Mutating a minibinder against a DUF4180 domain-containing protein

The target was a DUF4180 domain-containing protein from Streptomycetaceae, possibly a single domain of it. Its site was largely helical, with hydrophobic side chains lying among charged and polar ones.

Target sequence: MSEHHEATETVETVAGSEVVEIAGTTVLRLPAEGTVIGGERDAMDLIGDAMGRDATWVVVPAARLGEDFFRLSTRVAGGIVQKFVNYRIGLAVTGDISEHVAASSALRDFVVESNRGNQLWFLADAGEFDARLTRA

Starting minibinder, 76 residues: MSRRERRRNRRRARRARRELRALKRRAEASGDEEYADLADQMMGDDRDVIEDPDADANILEALQWLTAVLIKALAQ

Predicted starting complex, target first:
């Protein structure tokens, strides 16, 4: 009468996130599917998770951030980015954001200048993140 | 790197915020509303100034990026 009824449901590694090491850096990687990360509370939850795992970078697929992040007038981006910066946790957004960038010169310039630093990156995919972190 | 350096960075961050406010006002006067919105939302809230010793340097670095973005945008 043993039962294998224990669900391996999403009690997973914190909402399906993965912790990986890349070139000596611990990184928290979010899956493409999941709830929208839409504000400061969500950012603090991610930062807390990252700190608890000694990760200094969080990689977030662009789809997880939703349209409002990329529409500057909503102020979602500011709320999220400021939290990551204040806690010294890097944020990498992965995926195709070309439509957003084409629609907004301010966003385009922000992306270009952010990519020149080491706090916030907008990259094509996780492979590009890994390569950039290794090269850094 | 020292305690005095942290206090210096805090003063530098306050100056950087004042510069961003000035750039925001320039963007508003030029009708560049998206750049003004960017400046406003990325300055952060002085009341949220973190008591963490290292936070001031991180905030200063972020504000320097934002200043660079706005300078480029307004140079067009």
């Amino acid at each position: 009468m043993s039962e294998h009824h224990e669900a391996t449901e999403t009690v997973e590694t914190v909402a399906g996130s993965e912790v990986v090491e890349i070139a000596g850096t611990t990184v928290l990687r979010l899956p493409a599917e999941g709830t929208v990360i839409g504000g400061e509370r969500d950012a603090m939850d991610l930062i807390g998770d990252a700190m608890g795992r000694d990760a200094t970078w969080v990689v977030v697929p662009a789809a997880r951030l939703g349209e409002d992040f990329f529409r500057l007038s909503t102020r979602v981006a500011g709320g999220i980015v400021q939290k990551f910066v204040n806690y010294r946790i890097g944020l990498a957004v992965t995926g195709d954001i070309s439509e957003h960038v084409a629609a907004s010169s301010a966003l385009r310039d922000f992306v270009v200048e952010s990519n020149r630093g080491n706090q916030l990156w907008f990259l094509a995919d996780a492979g590009e993140f890994d390569a950039r972190l290794t090269r850094a | 790197m020292s305690r005095r350096e942290r206090r210096r960075n805090r003063r530098r961050a306050r100056r950087a915020r004042r510069e961003l406010r000035a750039l925001k006002r320039r963007a508003e006067a030029s009708g560049d509303e998206e750049y003004a919105d960017l400046a406003d939302q990325m300055m952060g809230d002085d009341r949220d100034v973190i008591e963490d010793p290292d936070a001031d340097a991180n905030i200063l670095e972020a504000l320097q990026w934002l200043t660079a973005v706005l300078i480029k945008a307004l140079a067009q």

The binder's second helix lay against target Leu72, Arg75 and Ala106, while its third ran past target Arg88, Val85, Phe110 and Glu113. All structures were computed, and every effect came from comparing predicted interfaces, with nothing measured. Each trial mutated the working design, meaning the best binder up to that point.

1. With Asp54Lys + Val69His, predicted binding went down. In the binder's third helix, Val69 had rested against target Asp109, Phe110 and Glu113, whereas Asp54 only grazed target Arg88. A larger, polar histidine may have fitted poorly beside the phenylalanine, but the variant could not be placed reliably. The starting design was kept.

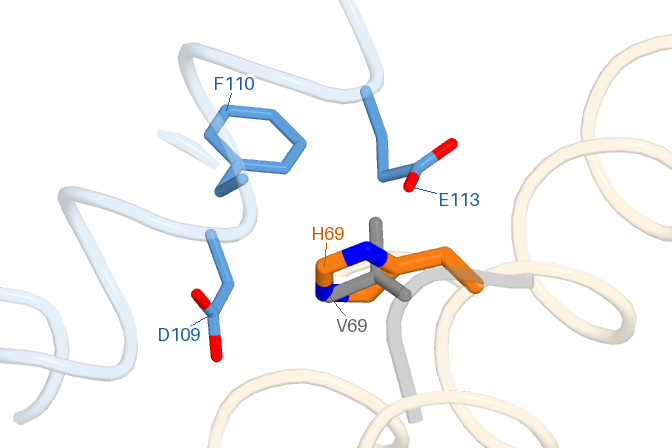
Val69His beside target Asp109, Phe110 and Glu113, with the old side chain gray, the new one orange and target residues blue. The close-ups each come from a single predicted structure, whose polar contacts are dashed; the text goes by what most predictions agree on, which may be fewer bonds.

2. The outcome of Gly44Glu + Lys72Arg was a large predicted gain in binding. On the third helix, Arg72 kept the lysine's packing and salt bridge with target Glu113, and the close approach to positively charged target Arg116 disappeared. The binder's loop residue Glu44 found no lasting partner. The binder shifted, gaining a salt bridge from Asp45 to target Arg75 and backbone hydrogen bonding with target Ala106 and Asn86, although its Leu38 left target Phe110. Either mutation could have driven this, and both entered the working design.

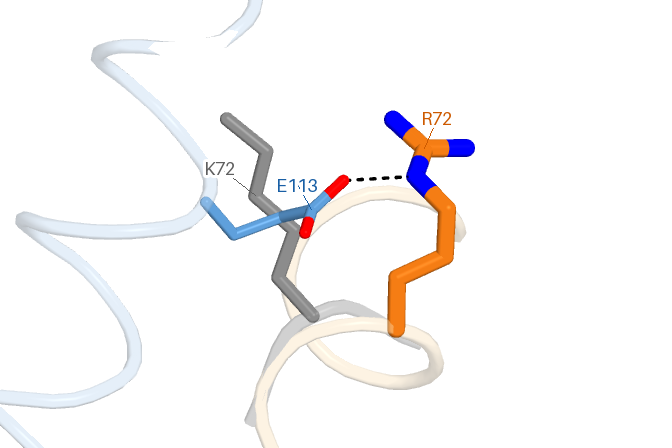
Lys72Arg beside target Glu113, with the old binder superimposed on the new pose.

3. The Glu34Gln + Arg72Lys variant was predicted to bind far worse. Glu34, on the second helix, had hydrogen-bonded to target Ser104 and touched target Ala106. Glutamine removed its charge, while lysine gave up the broad guanidinium group facing target Glu113. Both changes were conservative, and with no dependable model of the complex, the size of the loss went unexplained.

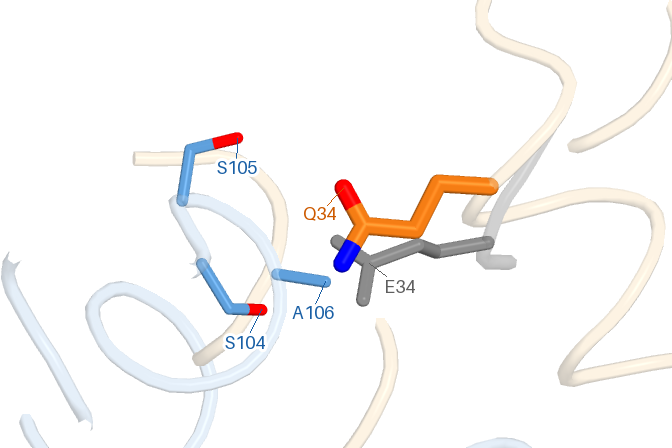
Glu34Gln near target Ser104, Ser105 and Ala106, with the variant overlaid on the earlier pose.

4. The computed effect of Glu34His + Ala73Lys on binding was strongly detrimental. Ala73, on the third helix, had sat against target Asp109, so lysine might have been expected to form a salt bridge, yet no convincing pose emerged. The lysine may have lacked room, or histidine may have failed to replace the glutamate at target Ser104.

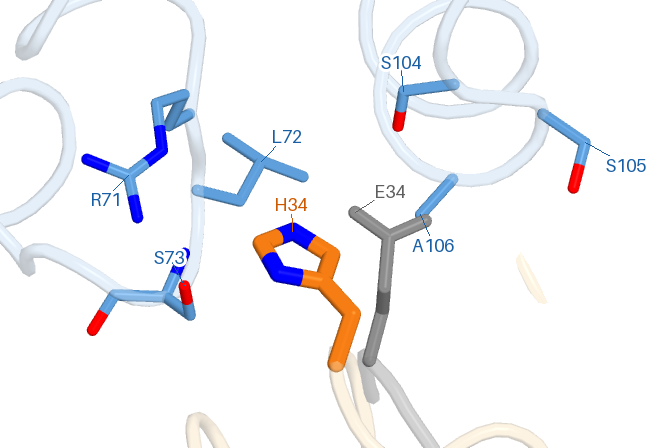
Glu34His near target Leu72, Ser104 and Ala106, with the variant overlaid on the earlier pose.

5. Next came Trp65Ile + Leu66Trp, modelled as a much looser binder than the working design. Midway along the third helix, Trp65 had covered target Val81, Val85 and Gln119, and Leu66 had met target Gly78, Gln82 and Phe110. The new contacts were uncertain, but moving the large ring along by one residue plausibly left a hollow at one position and crowded the next.

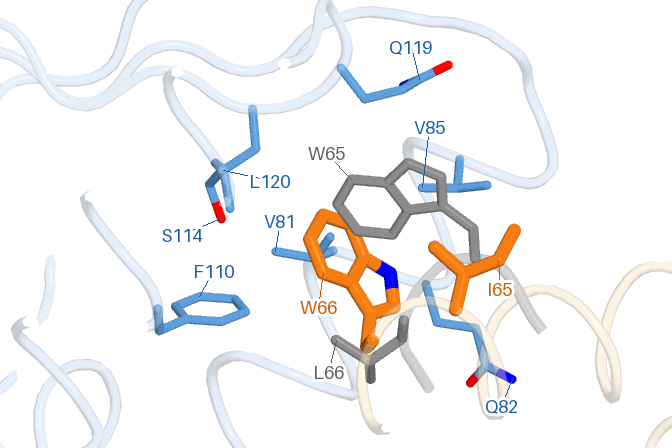
Trp65Ile + Leu66Trp among target Val81, Gln82, Val85, Phe110 and Gln119.

6. With Arg72Leu + Ala73Leu, predicted binding fell sharply, and the binder had no well-defined placement. Leucine could not reproduce the arginine's salt bridge to target Glu113, and replacing the alanine added nonpolar bulk by target Asp109. This acidic patch was probably a poor partner for hydrocarbon side chains.

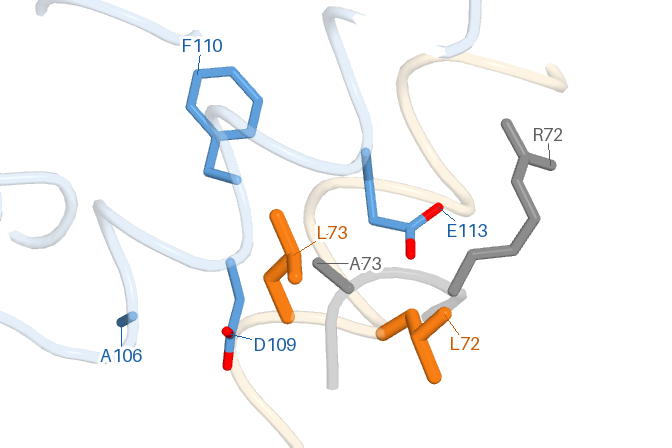
Arg72Leu + Ala73Leu near target Ala106, Asp109, Phe110 and Glu113.

7. The outcome of Glu61Asn + Arg72Pro was a large loss of predicted binding. The third helix had been held by salt bridges from Glu61 to target Arg88 and from Arg72 to target Glu113. Both binder charges were removed, and proline may also have distorted the helix. No trustworthy pose was available to show what happened.

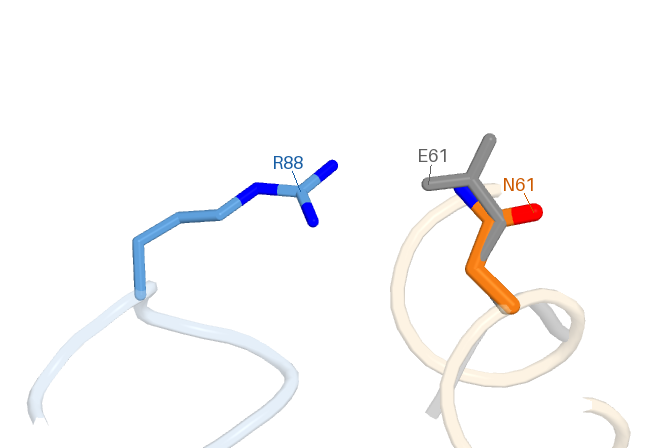
Glu61Asn beside target Arg88, with the variant overlaid on the earlier pose.

8. The Arg72Tyr + Ala73His variant was expected to bind much more weakly. Rings replaced the flexible cation at target Glu113 and the methyl group at target Asp109. Their contacts could not be established, but the result suggested that hydrogen-bonding ability alone did not satisfy these carboxylates.

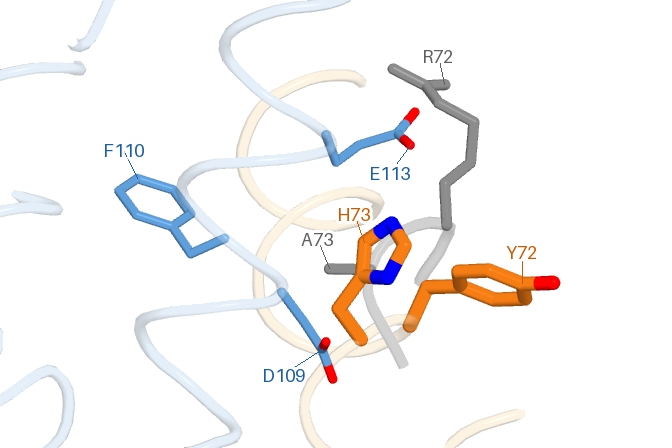
Arg72Tyr + Ala73His near target Asp109, Phe110 and Glu113.

9. The effect of Glu34Asp + Asp45Arg on modelled binding was very unfavorable, leaving the pose unresolved. In the binder's loop, Asp45 had paired with target Arg75, so reversing its charge probably introduced repulsion. Aspartate at binder position 34 kept the charge but may have been too short to reach target Ser104.

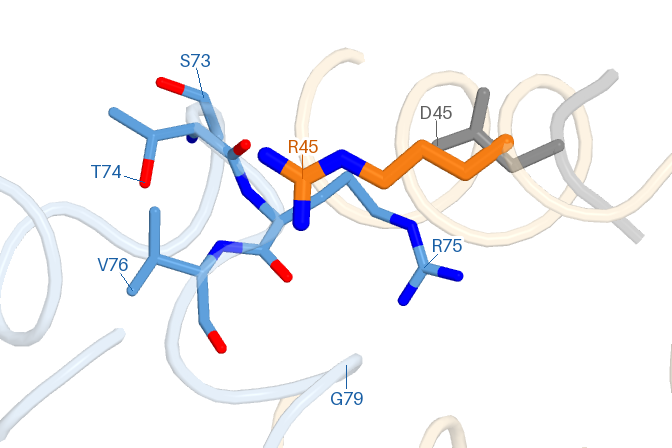
Asp45Arg near target Ser73, Arg75 and Gly79, with the variant overlaid on the earlier pose.

10. This trial evaluated Met42Tyr + Ala73Lys, which gave a far looser predicted binder than the working design. Met42, on the second helix, had leaned on target Arg75, and tyrosine put a rigid ring in place of its pliable chain. Lysine opposite target Asp109 again coincided with an unsettled pose, which cast suspicion on it without isolating its effect.

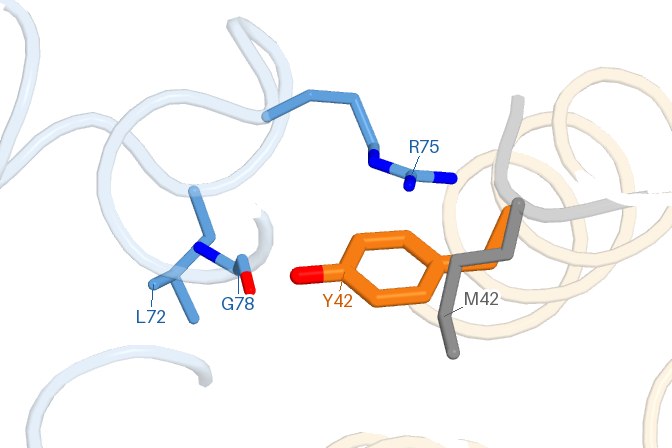
Met42Tyr near target Leu72, Arg75 and Gly78.

11. With Tyr35Met + Leu38Phe, computed binding dropped steeply. On the second helix, Met35 still touched target Ala106 but lost the tyrosine's hydrogen bond to that residue's backbone. Binder Phe38 kept the leucine's contact with target Leu72 and exchanged target Arg75 for Gly78. Packing thus survived, and the missing hydrogen bond or the altered shape may have caused the loss.

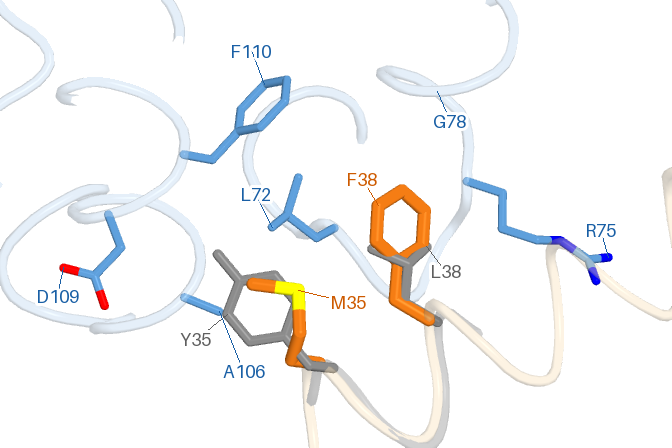
Tyr35Met + Leu38Phe among target Leu72, Arg75, Gly78 and Ala106.

12. The outcome of Leu38Met + Asn58Gln was a severe predicted loss of binding. Binder Leu38 had nestled against target Leu72 and Arg75, while Asn58, on the third helix, only brushed target Asn86 and Arg88. The variant had no reliable placement, and the old contacts did not explain why such mild changes cost so much.

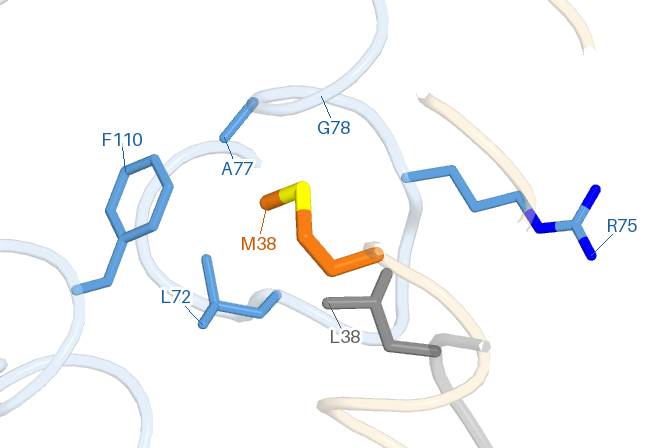
Leu38Met near target Leu72, Arg75, Gly78 and Phe110.

13. The Asp46Leu + Arg72Trp variant bound far worse in the prediction. The binder's loop residue Asp46 had formed a salt bridge with target Arg75, as its Arg72 had with target Glu113. Hydrophobic replacements could sustain neither, which may be why no clear binding arrangement was found.

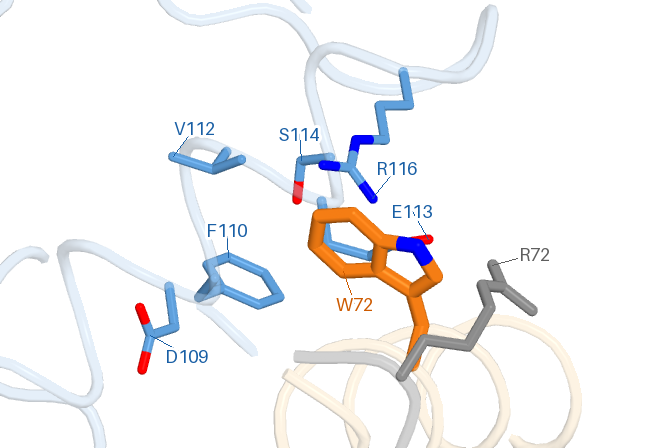
Arg72Trp near target Asp109, Glu113 and Arg116, with the variant overlaid on the earlier pose.

14. The predicted effect of Leu38Glu + Asp45Gln on binding was strongly detrimental. Binder Glu38 gained a salt bridge to target Arg75 but lost contact with target Leu72, while binder Gln45 left that arginine and hydrogen-bonded to target Glu40. The binder moved, gaining hydrogen bonds to target Gln82 as its Glu34 and Tyr35 lost theirs to target Ser104 and Ala106. The new polar contacts apparently did not repay what was surrendered.

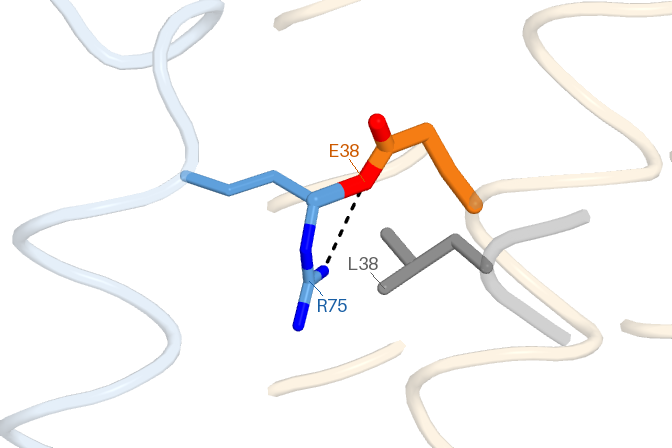
Leu38Glu beside target Arg75, with the old binder superimposed on the new pose.

15. Glu61Ile + Leu66Ile yielded a much weaker modelled binder than the working design, with no secure pose. The first mutation removed the charge that paired with target Arg88. The second put a beta-branched residue where leucine had met target Gly78, Gln82 and Phe110, possibly harming both the fit and the helix.

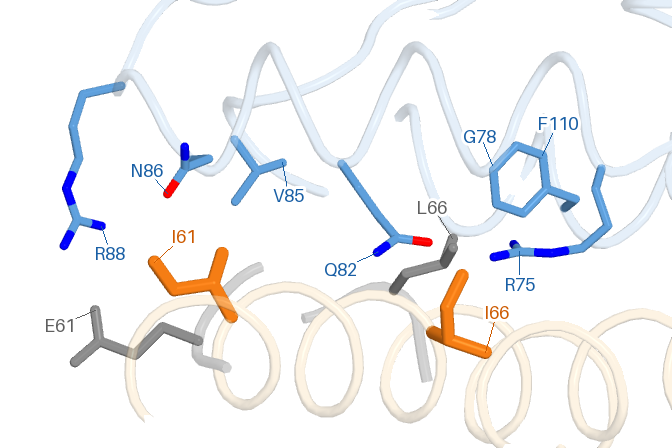
Glu61Ile + Leu66Ile near target Gly78, Gln82, Arg88 and Phe110, with the variant overlaid on the earlier pose.

16. With Gln41Asn + Leu70Lys, predicted binding went down greatly. Gln41, on the second helix, had lain against target Arg75, and Leu70, on the third, against target Phe110. The new geometry was uncertain, but burying a lysine by that hydrophobic surface would probably be costly, and asparagine may have lacked the glutamine's reach.

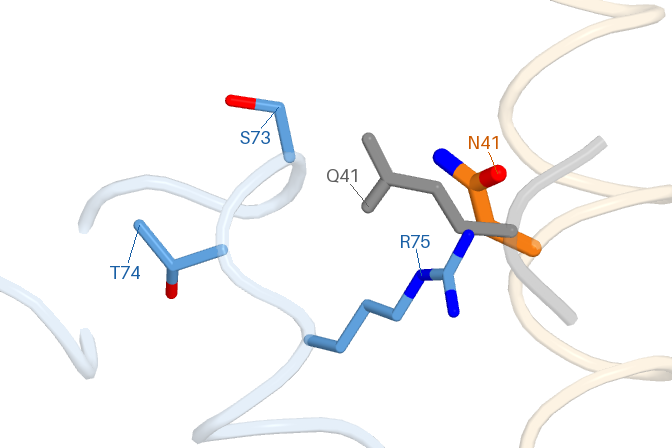
Gln41Asn near target Ser73, Thr74 and Arg75.

17. The outcome of Ile71Thr + Gln76Arg was a gain in predicted binding. At the binder's C terminus, Gln76 had touched target Asp109 and hydrogen-bonded to target Glu113. Arginine formed salt bridges with both and also reached target Val112. Binder position 71, on the third helix, made no consistent contact before or after, so the arginine was the likelier contributor, though it was never tested alone. The pose shifted too: binder Asp37 paired with target Arg75 as binder Asp45 let go, and binder Leu38 regained target Phe110. Both mutations were carried forward.

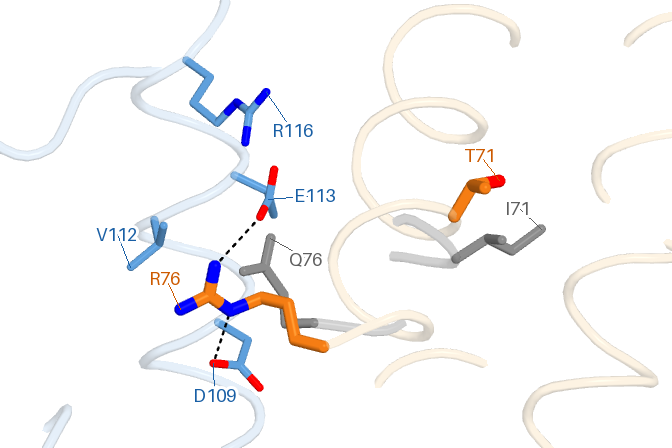
Ile71Thr + Gln76Arg with target Asp109, Val112, Glu113 and Arg116.

18. The Asp46Ala + Glu61Val variant was predicted to bind far worse than this new working design. Binder Asp46 had by now been salt-bridged to target Lys83 and hydrogen-bonded to target Asn86, and alanine kept neither contact. Binder Val61 lost the bridge to target Arg88 and merely skimmed target Val85. The binder shifted, also parting its Asp37 from target Arg75, which suggested that one or both replaced acids had helped hold it in register.

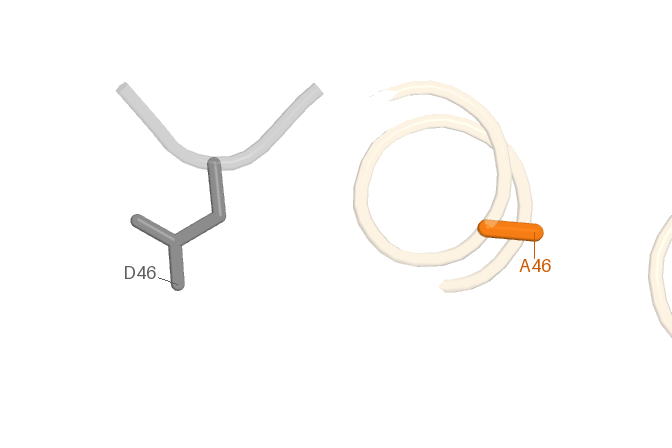
Asp46Ala, with the old binder superimposed on the new pose and no target residue near enough to draw.

The best design overall came from trial 17 and carried Gly44Glu + Ile71Thr + Lys72Arg + Gln76Arg. It was predicted to bind far better than the start, and its interface was modelled with confidence.

Final sequence: MSRRERRRNRRRARRARRELRALKRRAEASGDEEYADLADQMMEDDRDVIEDPDADANILEALQWLTAVLTRALAR

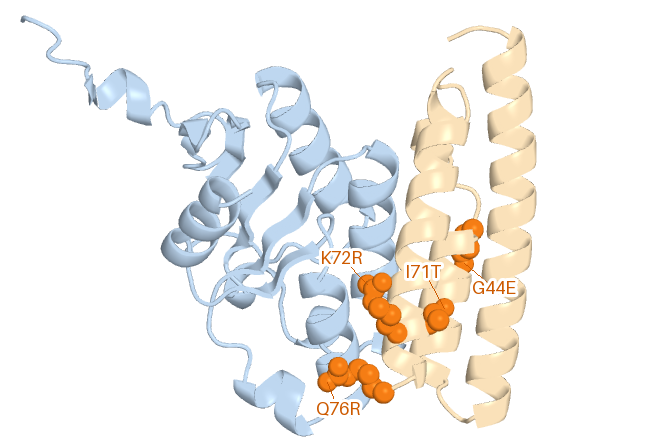
The whole final complex, with the target pale blue, the binder pale orange and side chains that differ from the start as orange spheres.

Because mutations always came in pairs, preferences at single positions remain inferences. The clearest thing the predictions favored was matching charge. Target Asp109 and Glu113 were best served by arginines at binder positions 72 and 76. The target's basic residues called for acids: in the final model, binder Asp37, Asp40 and Glu44 met target Arg75, binder Asp46 and Asp48 met target Lys83, and binder Glu61 met target Arg88.

Between these charges, the predictions favored keeping the existing hydrophobic fit, with binder Leu38 on target Leu72 and Phe110, binder Trp65 over target Val81, Val85 and Leu120, and binder Val69 against target Phe110. They also favored retaining binder Glu34 and Tyr35 beside target Ala106, a flexible methionine at binder position 42 and a small alanine at 73. The changes to avoid, on this evidence, were removing or reversing the paired charges, enlarging binder Ala73, putting polar or charged groups into the hydrophobic contacts, and reshaping the side chains that packed there, even conservatively.